Scientist: The target is a PDZ domain-containing protein from Dyella, with this sequence: MRRTLKHLLLAAGLLLPASHALASDWSSWESSDALHWGRGGQSLDLTTDKAGGVRVVQEMPVNLWGLAEGDLILQADGKPVAAVADFLVTLRDHGISPMPLKVRRRGTEQAVLLAPQACAELLEPLPPPIRSD

The starting minibinder is: SNSPWILRFGIKSPEVRDKLLEFALRLKKKHPEIEVIADHPKILVVIIKDEKLAKRIHAKMDKEMLRLIAAQ

Computed backbone of the complex, before any changes:
Amino acid sequence: MRRTLKHLLLAAGLLLPASHALASDWSSWESSDALHWGRGGQSLDLTTDKAGGVRVVQEMPVNLWGLAEGDLILQADGKPVAAVADFLVTLRDHGISPMPLKVRRRGTEQAVLLAPQACAELLEPLPPPIRSD
Amino acid sequence: SNSPWILRFGIKSPEVRDKLLEFALRLKKKHPEIEVIADHPKILVVIIKDEKLAKRIHAKMDKEMLRLIAAQ
Repeated sequence: MRRTLKHLLLAAGLLLPASHALASDWSSWESSDALHWGRGGQSLDLTTDKAGGVRVVQEMPVNLWGLAEGDLILQADGKPVAAVADFLVTLRDHGISPMPLKVRRRGTEQAVLLAPQACAELLEPLPPPIRSD
Repeated sequence: SNSPWILRFGIKSPEVRDKLLEFALRLKKKHPEIEVIADHPKILVVIIKDEKLAKRIHAKMDKEMLRLIAAQ
């Protein structure tokens, strides 16, 4: 599977802008149930909620991308989200385009639209191009 | 929730990335079980199975990265 991805990434590498990768310093820390993302003074901490969904535990600045601390993300791109891994898979499949979220905030469901730039910034810590063994 | 923890750092300055890599390799001497990957001159990856260790190493590496960036 990664060999197929290598061939696709080589072709996509010829099509991608050279300046796309490292506009600023960033770090991320992830597992299947947690994500810490940080870039240029902005940050976002997500965790899998035990009852299902992805909780916004901490953010900087306040209201980053229309999210609020305590938000429970229940859907992304119309698909249910049970864990951080589900959110990341959906984000990767959706790509850099507006992505609707359904969140529960203070007991009510609300829509939050992640702008394409927010999706791009969350995706930026992508793994390096994959080599066949 | 038992997947390994993957720490990723993207650093504009290859000189800063190289210094952070040296720091990570010193951590690897103390904790030989961690994996350090530096295949790209501006990216550093550290893979850690143990959650407690991952939290400690992440905190140390974030602090060091910020210190190195500020020293530029």

All structures and outcomes here are computed predictions, with no binding measurements behind them.

The first mutant puts alanine in place of the binder's Pro4 and proline in place of its Lys12. Both sit in loops: Pro4 grazes target Glu30 and Ser31, while Lys12 lies against target Ala23, Ser24 and Asp25, with a backbone hydrogen bond to Asp25. What happens?

Colleague: It is predicted to bind worse, so the starting design remains the reference, the one to beat. No reliable pose emerges. Proline has no backbone NH to donate, which might cost the bond to Asp25.

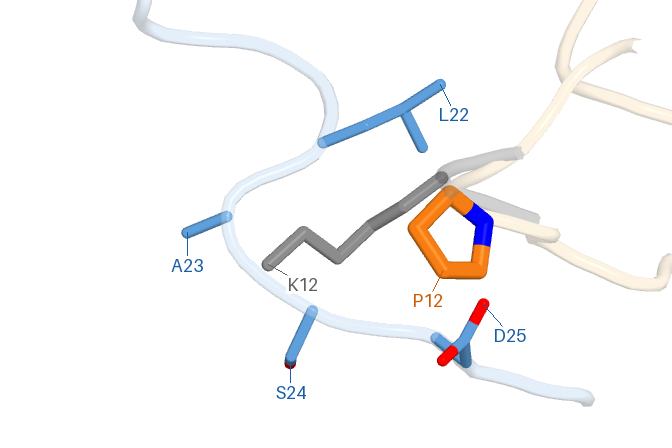
Proline (orange) in place of binder Lys12 (gray), with target Leu22, Ala23, Ser24 and Asp25 in blue. Each close-up shows one of several predicted models, with close polar atoms joined by dashes; the text follows the consensus of the predictions, so the two can differ.

Scientist: What about serine in place of Arg8 and arginine in place of Ile11 on the binder? Arg8, in the first strand, touches target Trp26, Leu126 and Pro127, pairs backbones with Ser28 and bonds to the backbone of Pro125. Ile11, in a loop, brushes target Asp25.

Colleague: This comes out behind in the prediction and is dropped. Without a dependable pose, contacts cannot say which substitution is responsible.

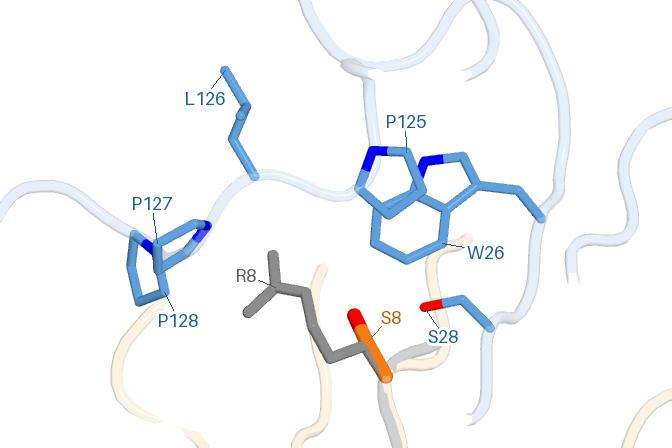
Serine in place of binder Arg8, with target Trp26, Ser28 and Pro125 to Pro128.

Scientist: Suppose the binder has histidine in place of that Arg8 and arginine in place of Gly10, which pairs backbones with target Trp26?

Colleague: The mutant is predicted to bind worse, and the reference stands. Its placement is uncertain, though a long side chain may fit poorly where glycine meets the target's strand.

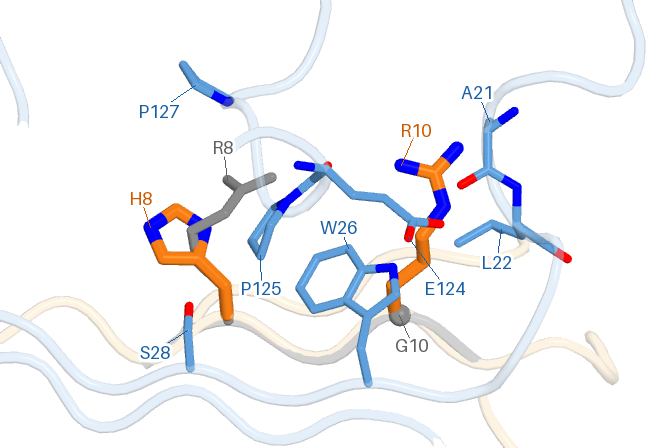
Histidine and arginine in place of binder Arg8 and Gly10, near target Leu22, Trp26, Ser28 and Pro127.

Scientist: Next are asparagine in place of Lys42, a binder loop residue with no lasting contact, and glutamate in place of Asp62, which hydrogen-bonds to target Ser27 from the binder's second helix.

Colleague: The pair comes out ahead in the prediction and becomes the reference. Glu62 keeps the bond, and binder Asn42 and Lys12 both meet target Leu22, though binder Trp5 leaves target Glu30. Better packing around Leu22 may explain the gain, but neither substitution is tested alone.

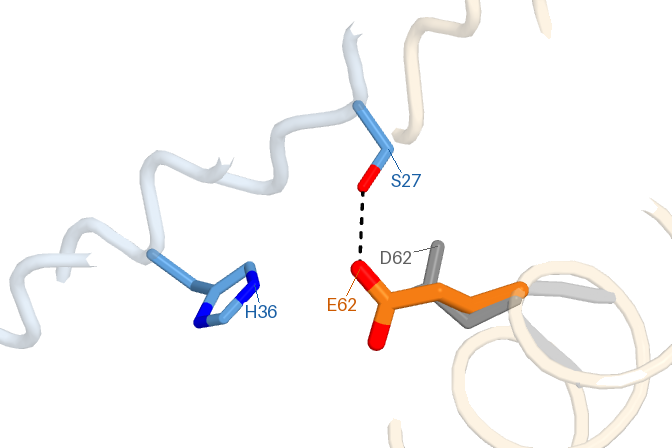
Glutamate in place of binder Asp62, with target Ser27 and His36.

Scientist: In the binder's first strand, Trp5 rests on target Trp29, Ser31 and Ala34, and Leu7 on Trp29. How do phenylalanine in place of Trp5 and alanine in place of Leu7 fare?

Colleague: That mutant is predicted to bind better, and both carry forward. Phe5 retains Trp29 and Ser31, while Ala7 only skims target Ser28 and Trp29. Smaller side chains perhaps leave more room for the target's bulky indole ring.

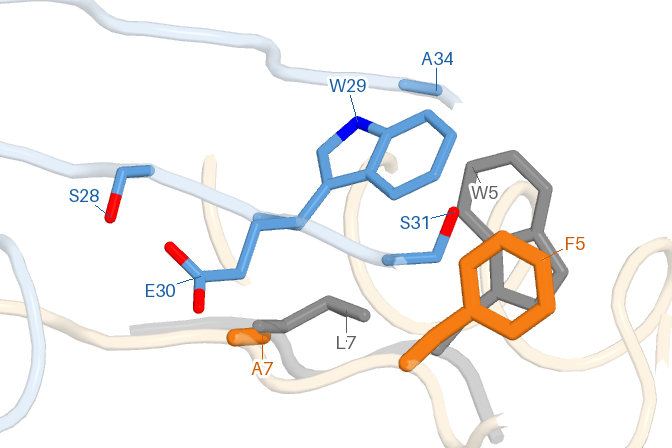
Phenylalanine and alanine in place of binder Trp5 and Leu7, with target Ser28 to Ser31 and Ala34.

Scientist: And histidine in place of binder Arg8, with glutamine in place of Glu62? Here Arg8 contacts target Trp26, Ser28 and Pro127, and Glu62 bonds to target Ser27.

Colleague: They come out behind in the prediction, so neither stays. His8 preserves those contacts, but Gln62 holds none consistently. Losing the Ser27 bond may contribute, since an amide is a weaker acceptor than a carboxylate.

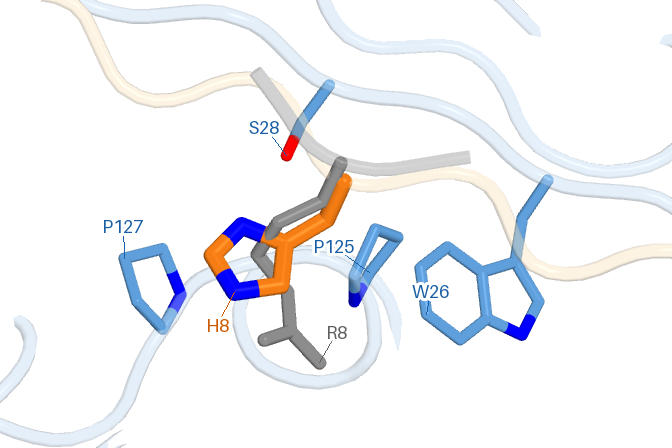
Histidine in place of binder Arg8, with target Trp26, Ser28, Pro125 and Pro127.

Scientist: Take tyrosine in place of binder Pro4, which grazes target Glu30, and asparagine in place of Lys12, which runs along target Leu22 to Asp25.

Colleague: Predicted binding is worse, leaving the reference unchanged. Tyr4 makes only glancing contact. Asn12 keeps the backbone bond to Asp25 but lies against Leu22 alone, suggesting that lysine's length helps cover this target loop.

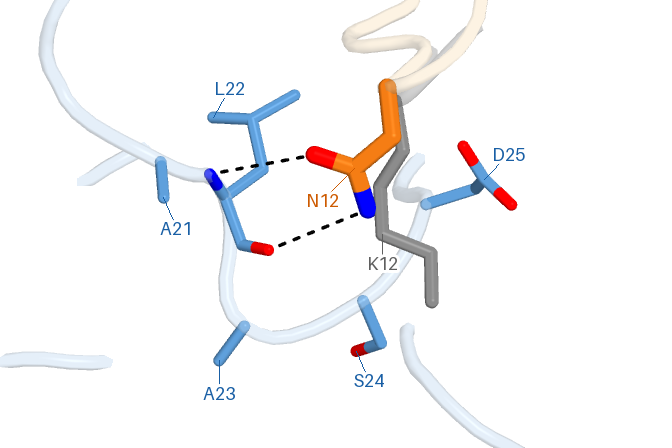
Asparagine in place of binder Lys12, with target Ala21 to Asp25.

Scientist: Binder Phe9, in the first strand, leans on target Ser27, the hydrogen-bond partner of Glu62. What comes of tyrosine in place of Phe9 and histidine in place of Glu62?

Colleague: This mutant comes out ahead in the prediction and takes over as reference. Both new residues keep those interactions, and binder His58 loses target His36, so the contacts offer no clear explanation.

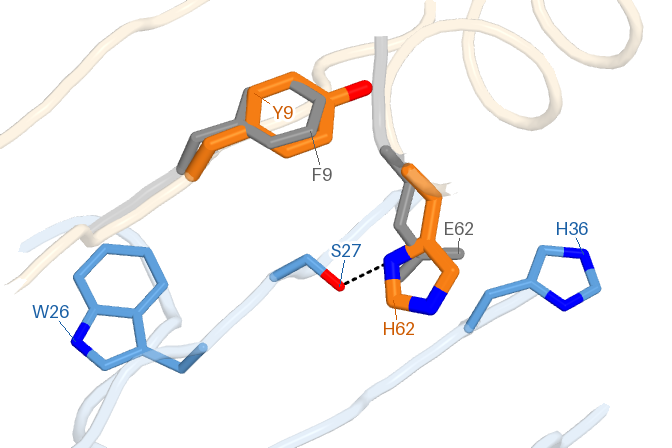
Histidine and tyrosine in place of binder Glu62 and Phe9, with target Trp26, Ser27 and His36.

Scientist: Now the binder gets leucine in place of Pro41, a loop residue with no stable contact, and asparagine in place of His58, which meets target Trp29 from the second helix.

Colleague: It is predicted to bind far worse and is discarded. Leu41 brushes target Leu22, and Asn58 still reaches Trp29. A small amide may be a poor replacement for a ring against tryptophan, or removing proline may loosen the loop.

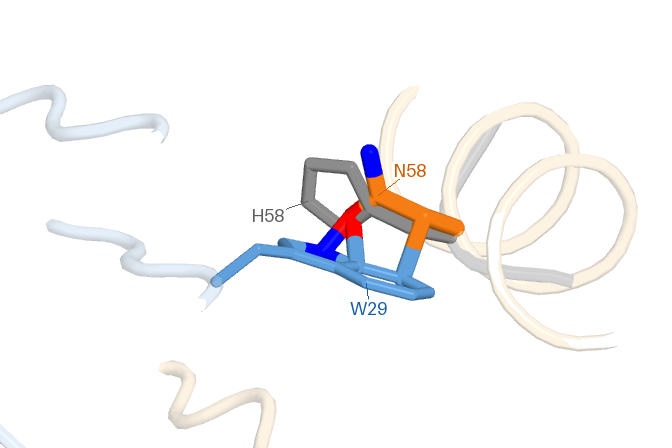
Asparagine in place of binder His58, with target Trp29.

Scientist: How about valine in place of binder Phe5 and serine in place of Arg8? Phe5 touches target Trp29 and Ser31; Arg8 reaches target Trp26, Ser28 and Pro125 to Pro127.

Colleague: The prediction is about level, so the reference holds. Val5 keeps Trp29, and Ser8 keeps Trp26 and the backbone pairing with Ser28. New contacts, from binder Ile6 to target Ile130 and binder Glu51 to Trp29, may offset the losses. Arginine seems dispensable in this setting.

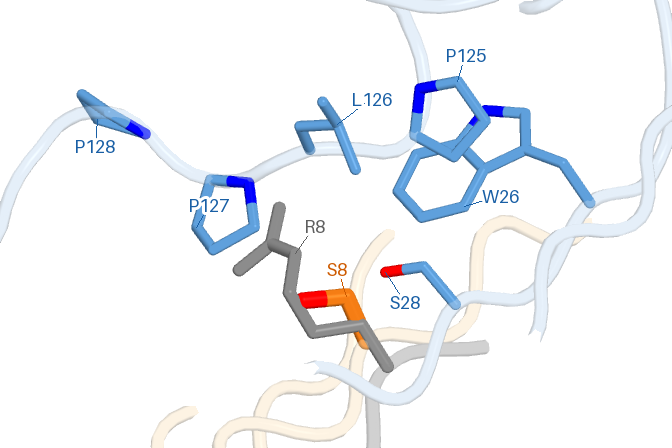
Serine in place of binder Arg8, beside target Trp26, Ser28 and Pro125 to Pro128.

Scientist: In the binder's second helix, His58 touches target Trp29 and His62 bonds to target Ser27. What follows from phenylalanine in place of His58 and glutamate in place of His62?

Colleague: The mutant is predicted to bind better and is the new reference. The pose shifts: Phe58 sits on Trp29, while Glu62 bonds to target Ser27 and His36 and nestles against both and Trp29. Binder Phe5, Ala54 and Lys55 leave Trp29. A nonpolar ring beside the indole and a carboxylate between two polar side chains plausibly suit this patch, though their shares cannot be separated.

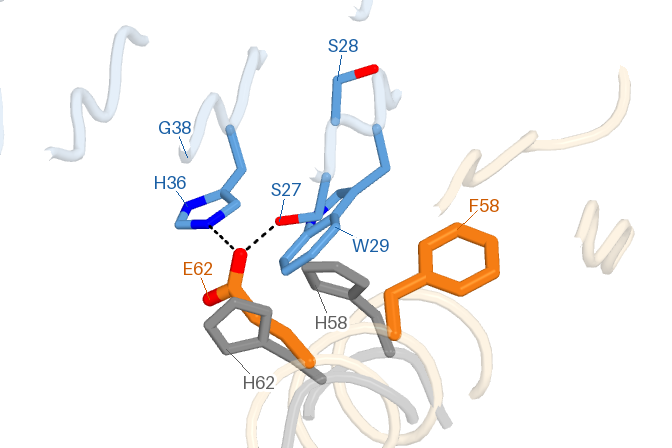
Glutamate and phenylalanine in place of binder His62 and His58, with target Ser27, Trp29 and His36.

Scientist: Consider tryptophan in place of binder Gly10, the backbone partner of target Trp26, and leucine in place of Glu51, a second-helix residue touching target Ser31.

Colleague: That comes out far behind in the prediction and is set aside. There is no trustworthy pose to inspect, but so large a residue at position 10 could obstruct the strand pairing.

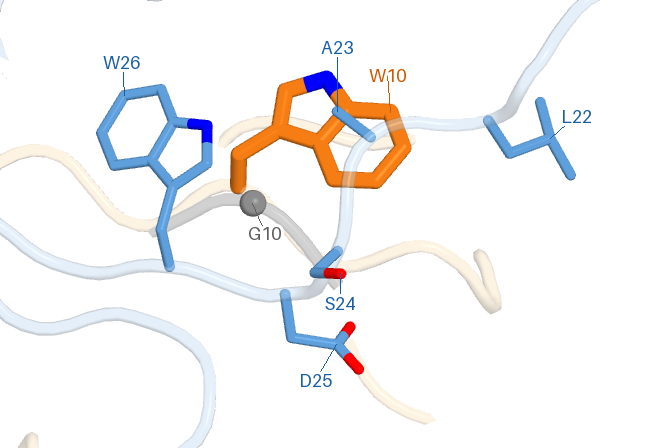
Tryptophan in place of binder Gly10, with target Leu22 to Trp26.

Scientist: What if the binder has glutamine in place of Ile11 and lysine in place of Glu62? Ile11 skims target Leu22 and Asp25, and Glu62 holds target Ser27, Trp29 and His36.

Colleague: Predicted binding is about the same, and the reference stays. Gln11 remains peripheral, and Lys62 merely grazes Ser27. Binder Phe5 and Lys55 regain Trp29 and binder Met65 meets Ser27, possibly compensating for the lost hydrogen bonds.

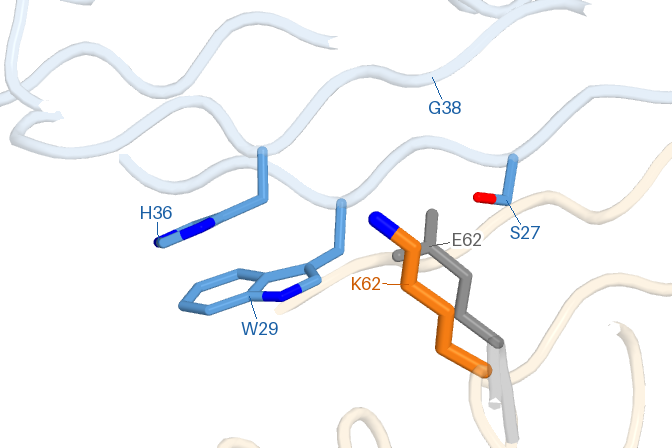
Lysine in place of binder Glu62, with target Ser27, Trp29, His36 and Gly38.

Scientist: And serine in place of binder Asn42, which touches target Leu22, with threonine in place of Met65, which brushes target Trp26 and Ser27 from the second helix?

Colleague: This one is predicted to bind worse and is not kept. Ser42 still meets Leu22, but Thr65 has no persistent contact, and binder Glu62 loses its bond to target His36 and its packing against Ser27 and Trp29. Threonine, short and less comfortable in helices, may unsettle that region.

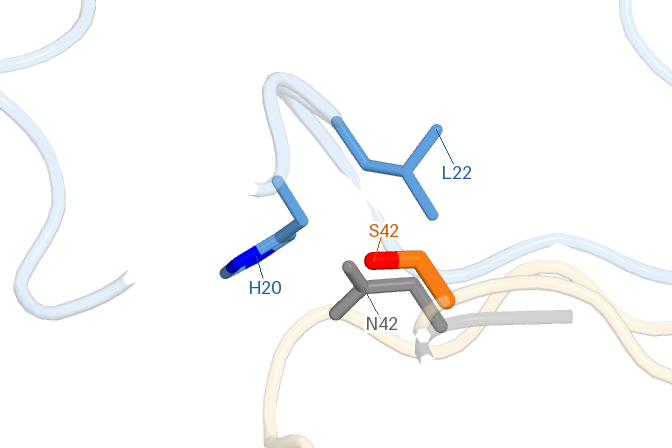
Serine in place of binder Asn42, with target His20 and Leu22.

Scientist: Next, serine in place of binder Gly10, opposite target Trp26, and aspartate in place of Glu62, among target Ser27, Trp29 and His36.

Colleague: The prediction shows roughly a tie, so neither is adopted. In a shifted pose, Ser10 keeps the pairing, rests on Trp26 and bonds to the backbone of target Ser24. Asp62 keeps both hydrogen bonds without the packing, and binder Lys12 and Asn42 leave target Leu22. Gains and losses appear to cancel.

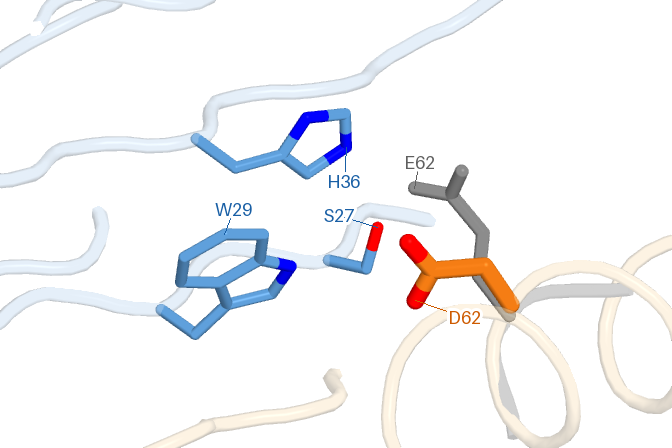
Aspartate in place of binder Glu62, with target Ser27, Trp29 and His36.

Scientist: What about aspartate in place of binder Ile11, lightly touching target Leu22 and Asp25, and valine in place of Ile37, a second-strand residue with no regular target contact?

Colleague: The mutant is predicted to bind far worse, and the reference is retained. Val37 stays out of contact, but Asp11 presses against Asp25, and the two negative charges probably repel. The pose moves, and binder Lys12 loses both Leu22 and its backbone bond to Asp25.

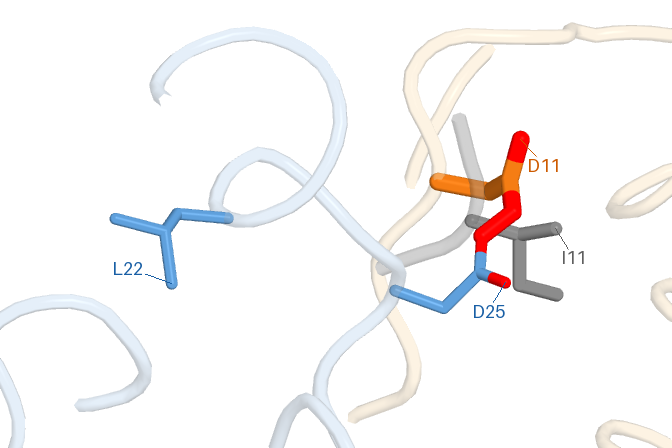
Aspartate in place of binder Ile11, with target Leu22 and Asp25.

Scientist: Binder Tyr9 leans on target Ser27, and Ala59, in the second helix, just reaches target Trp29. How do phenylalanine in place of Tyr9 and lysine in place of Ala59 do?

Colleague: They come out ahead in the prediction and both enter the reference. Phe9 keeps Ser27, and Lys59 lies against Trp29, where its long hydrocarbon stem may help cover the indole. Binder Ser3 gains hydrogen bonds to target Ser32, and binder Arg8 trades its bond to target Pro125 for a salt bridge with target Glu30. The credit belongs to the pair.

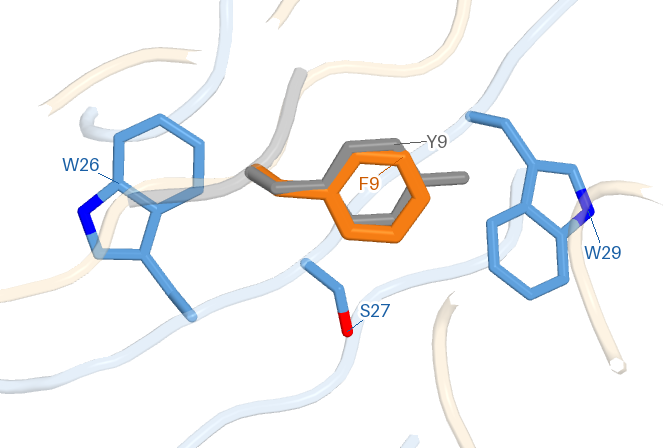
Phenylalanine in place of binder Tyr9, with target Trp26, Ser27 and Trp29.

Scientist: Suppose alanine goes in place of binder Asn42, on target Leu22, and aspartate in place of Glu62, on target Ser27, Trp29 and His36?

Colleague: In the prediction it falls behind, so the reference continues. Ala42 retains Leu22, and Asp62 keeps both hydrogen bonds but packs only against His36. Binder Ser3 and Ile6 lose their bonds to target Ser32 and Glu30, which may outweigh new bonds from binder Arg8 to target Pro125 and Leu126.

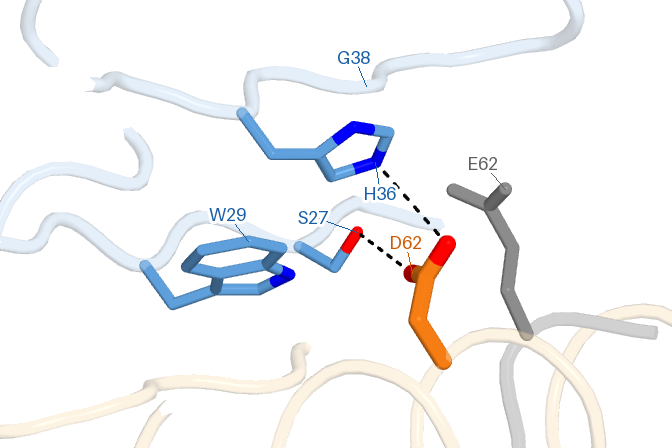
Aspartate in place of binder Glu62, beside target Ser27, Trp29, His36 and Gly38.

Scientist: And asparagine in place of Ser1, which grazes target Ser32 and Asp33 at the binder's tip, with histidine in place of Phe58, which sits on target Trp29?

Colleague: That mutant is predicted to bind far worse and is dropped. Asn1 finds no lasting partner. His58 touches Trp29 and target His36 and even hydrogen-bonds to Trp29, but binder Lys59 loses Trp29 and binder Ser3 loses Ser32. The added polar bond seemingly cannot repay those losses.

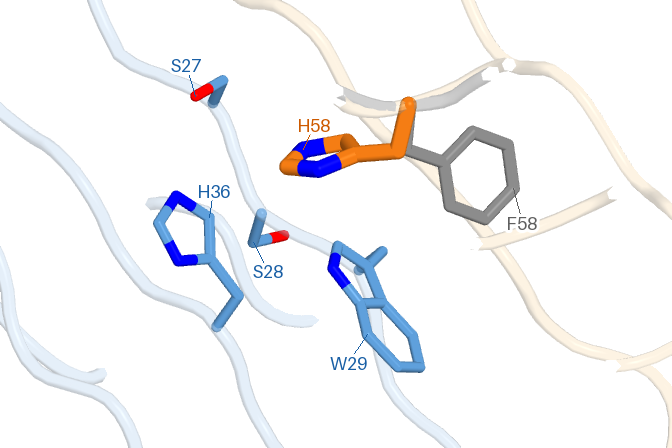
Histidine in place of binder Phe58, with target Ser27, Ser28, Trp29 and His36.

Scientist: Which design is best overall?

Colleague: The reference that acquired Lys59, which is predicted to bind far better than the start. It has phenylalanine in place of Trp5 and of His58, alanine in place of Leu7, asparagine in place of Lys42, lysine in place of Ala59 and glutamate in place of Asp62.

Its sequence is: SNSPFIARFGIKSPEVRDKLLEFALRLKKKHPEIEVIADHPNILVVIIKDEKLAKRIFKKMEKEMLRLIAAQ

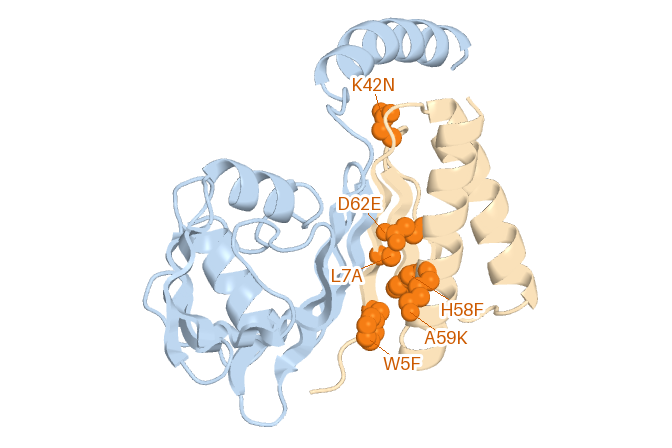
The final complex, with the target pale blue, the binder pale orange and side chains that differ from the start as orange spheres.

Scientist: So what does this target want from a binder?

Colleague: The predictions favor a binder strand whose positions 6, 8 and 10 pair backbones with target Glu30, Ser28 and Trp26. Around target Trp29 they favor a small residue at binder position 7, a nonpolar ring at 58 and a long side chain at 59, with phenylalanine nearby at 5. Glutamate at 62 both packs and bonds to target Ser27 and His36, although other residues can serve there. Binder Lys12 and Asn42 cover the target loop around Leu22, while binder Ser3 and Arg8 add polar links to target Ser32 and Glu30.

The predictions disfavor bulk at binder position 10, a negative charge at 11 beside target Asp25, proline or asparagine at 12, and asparagine at 58. Since every substitution comes paired with another, each of these preferences is an inference.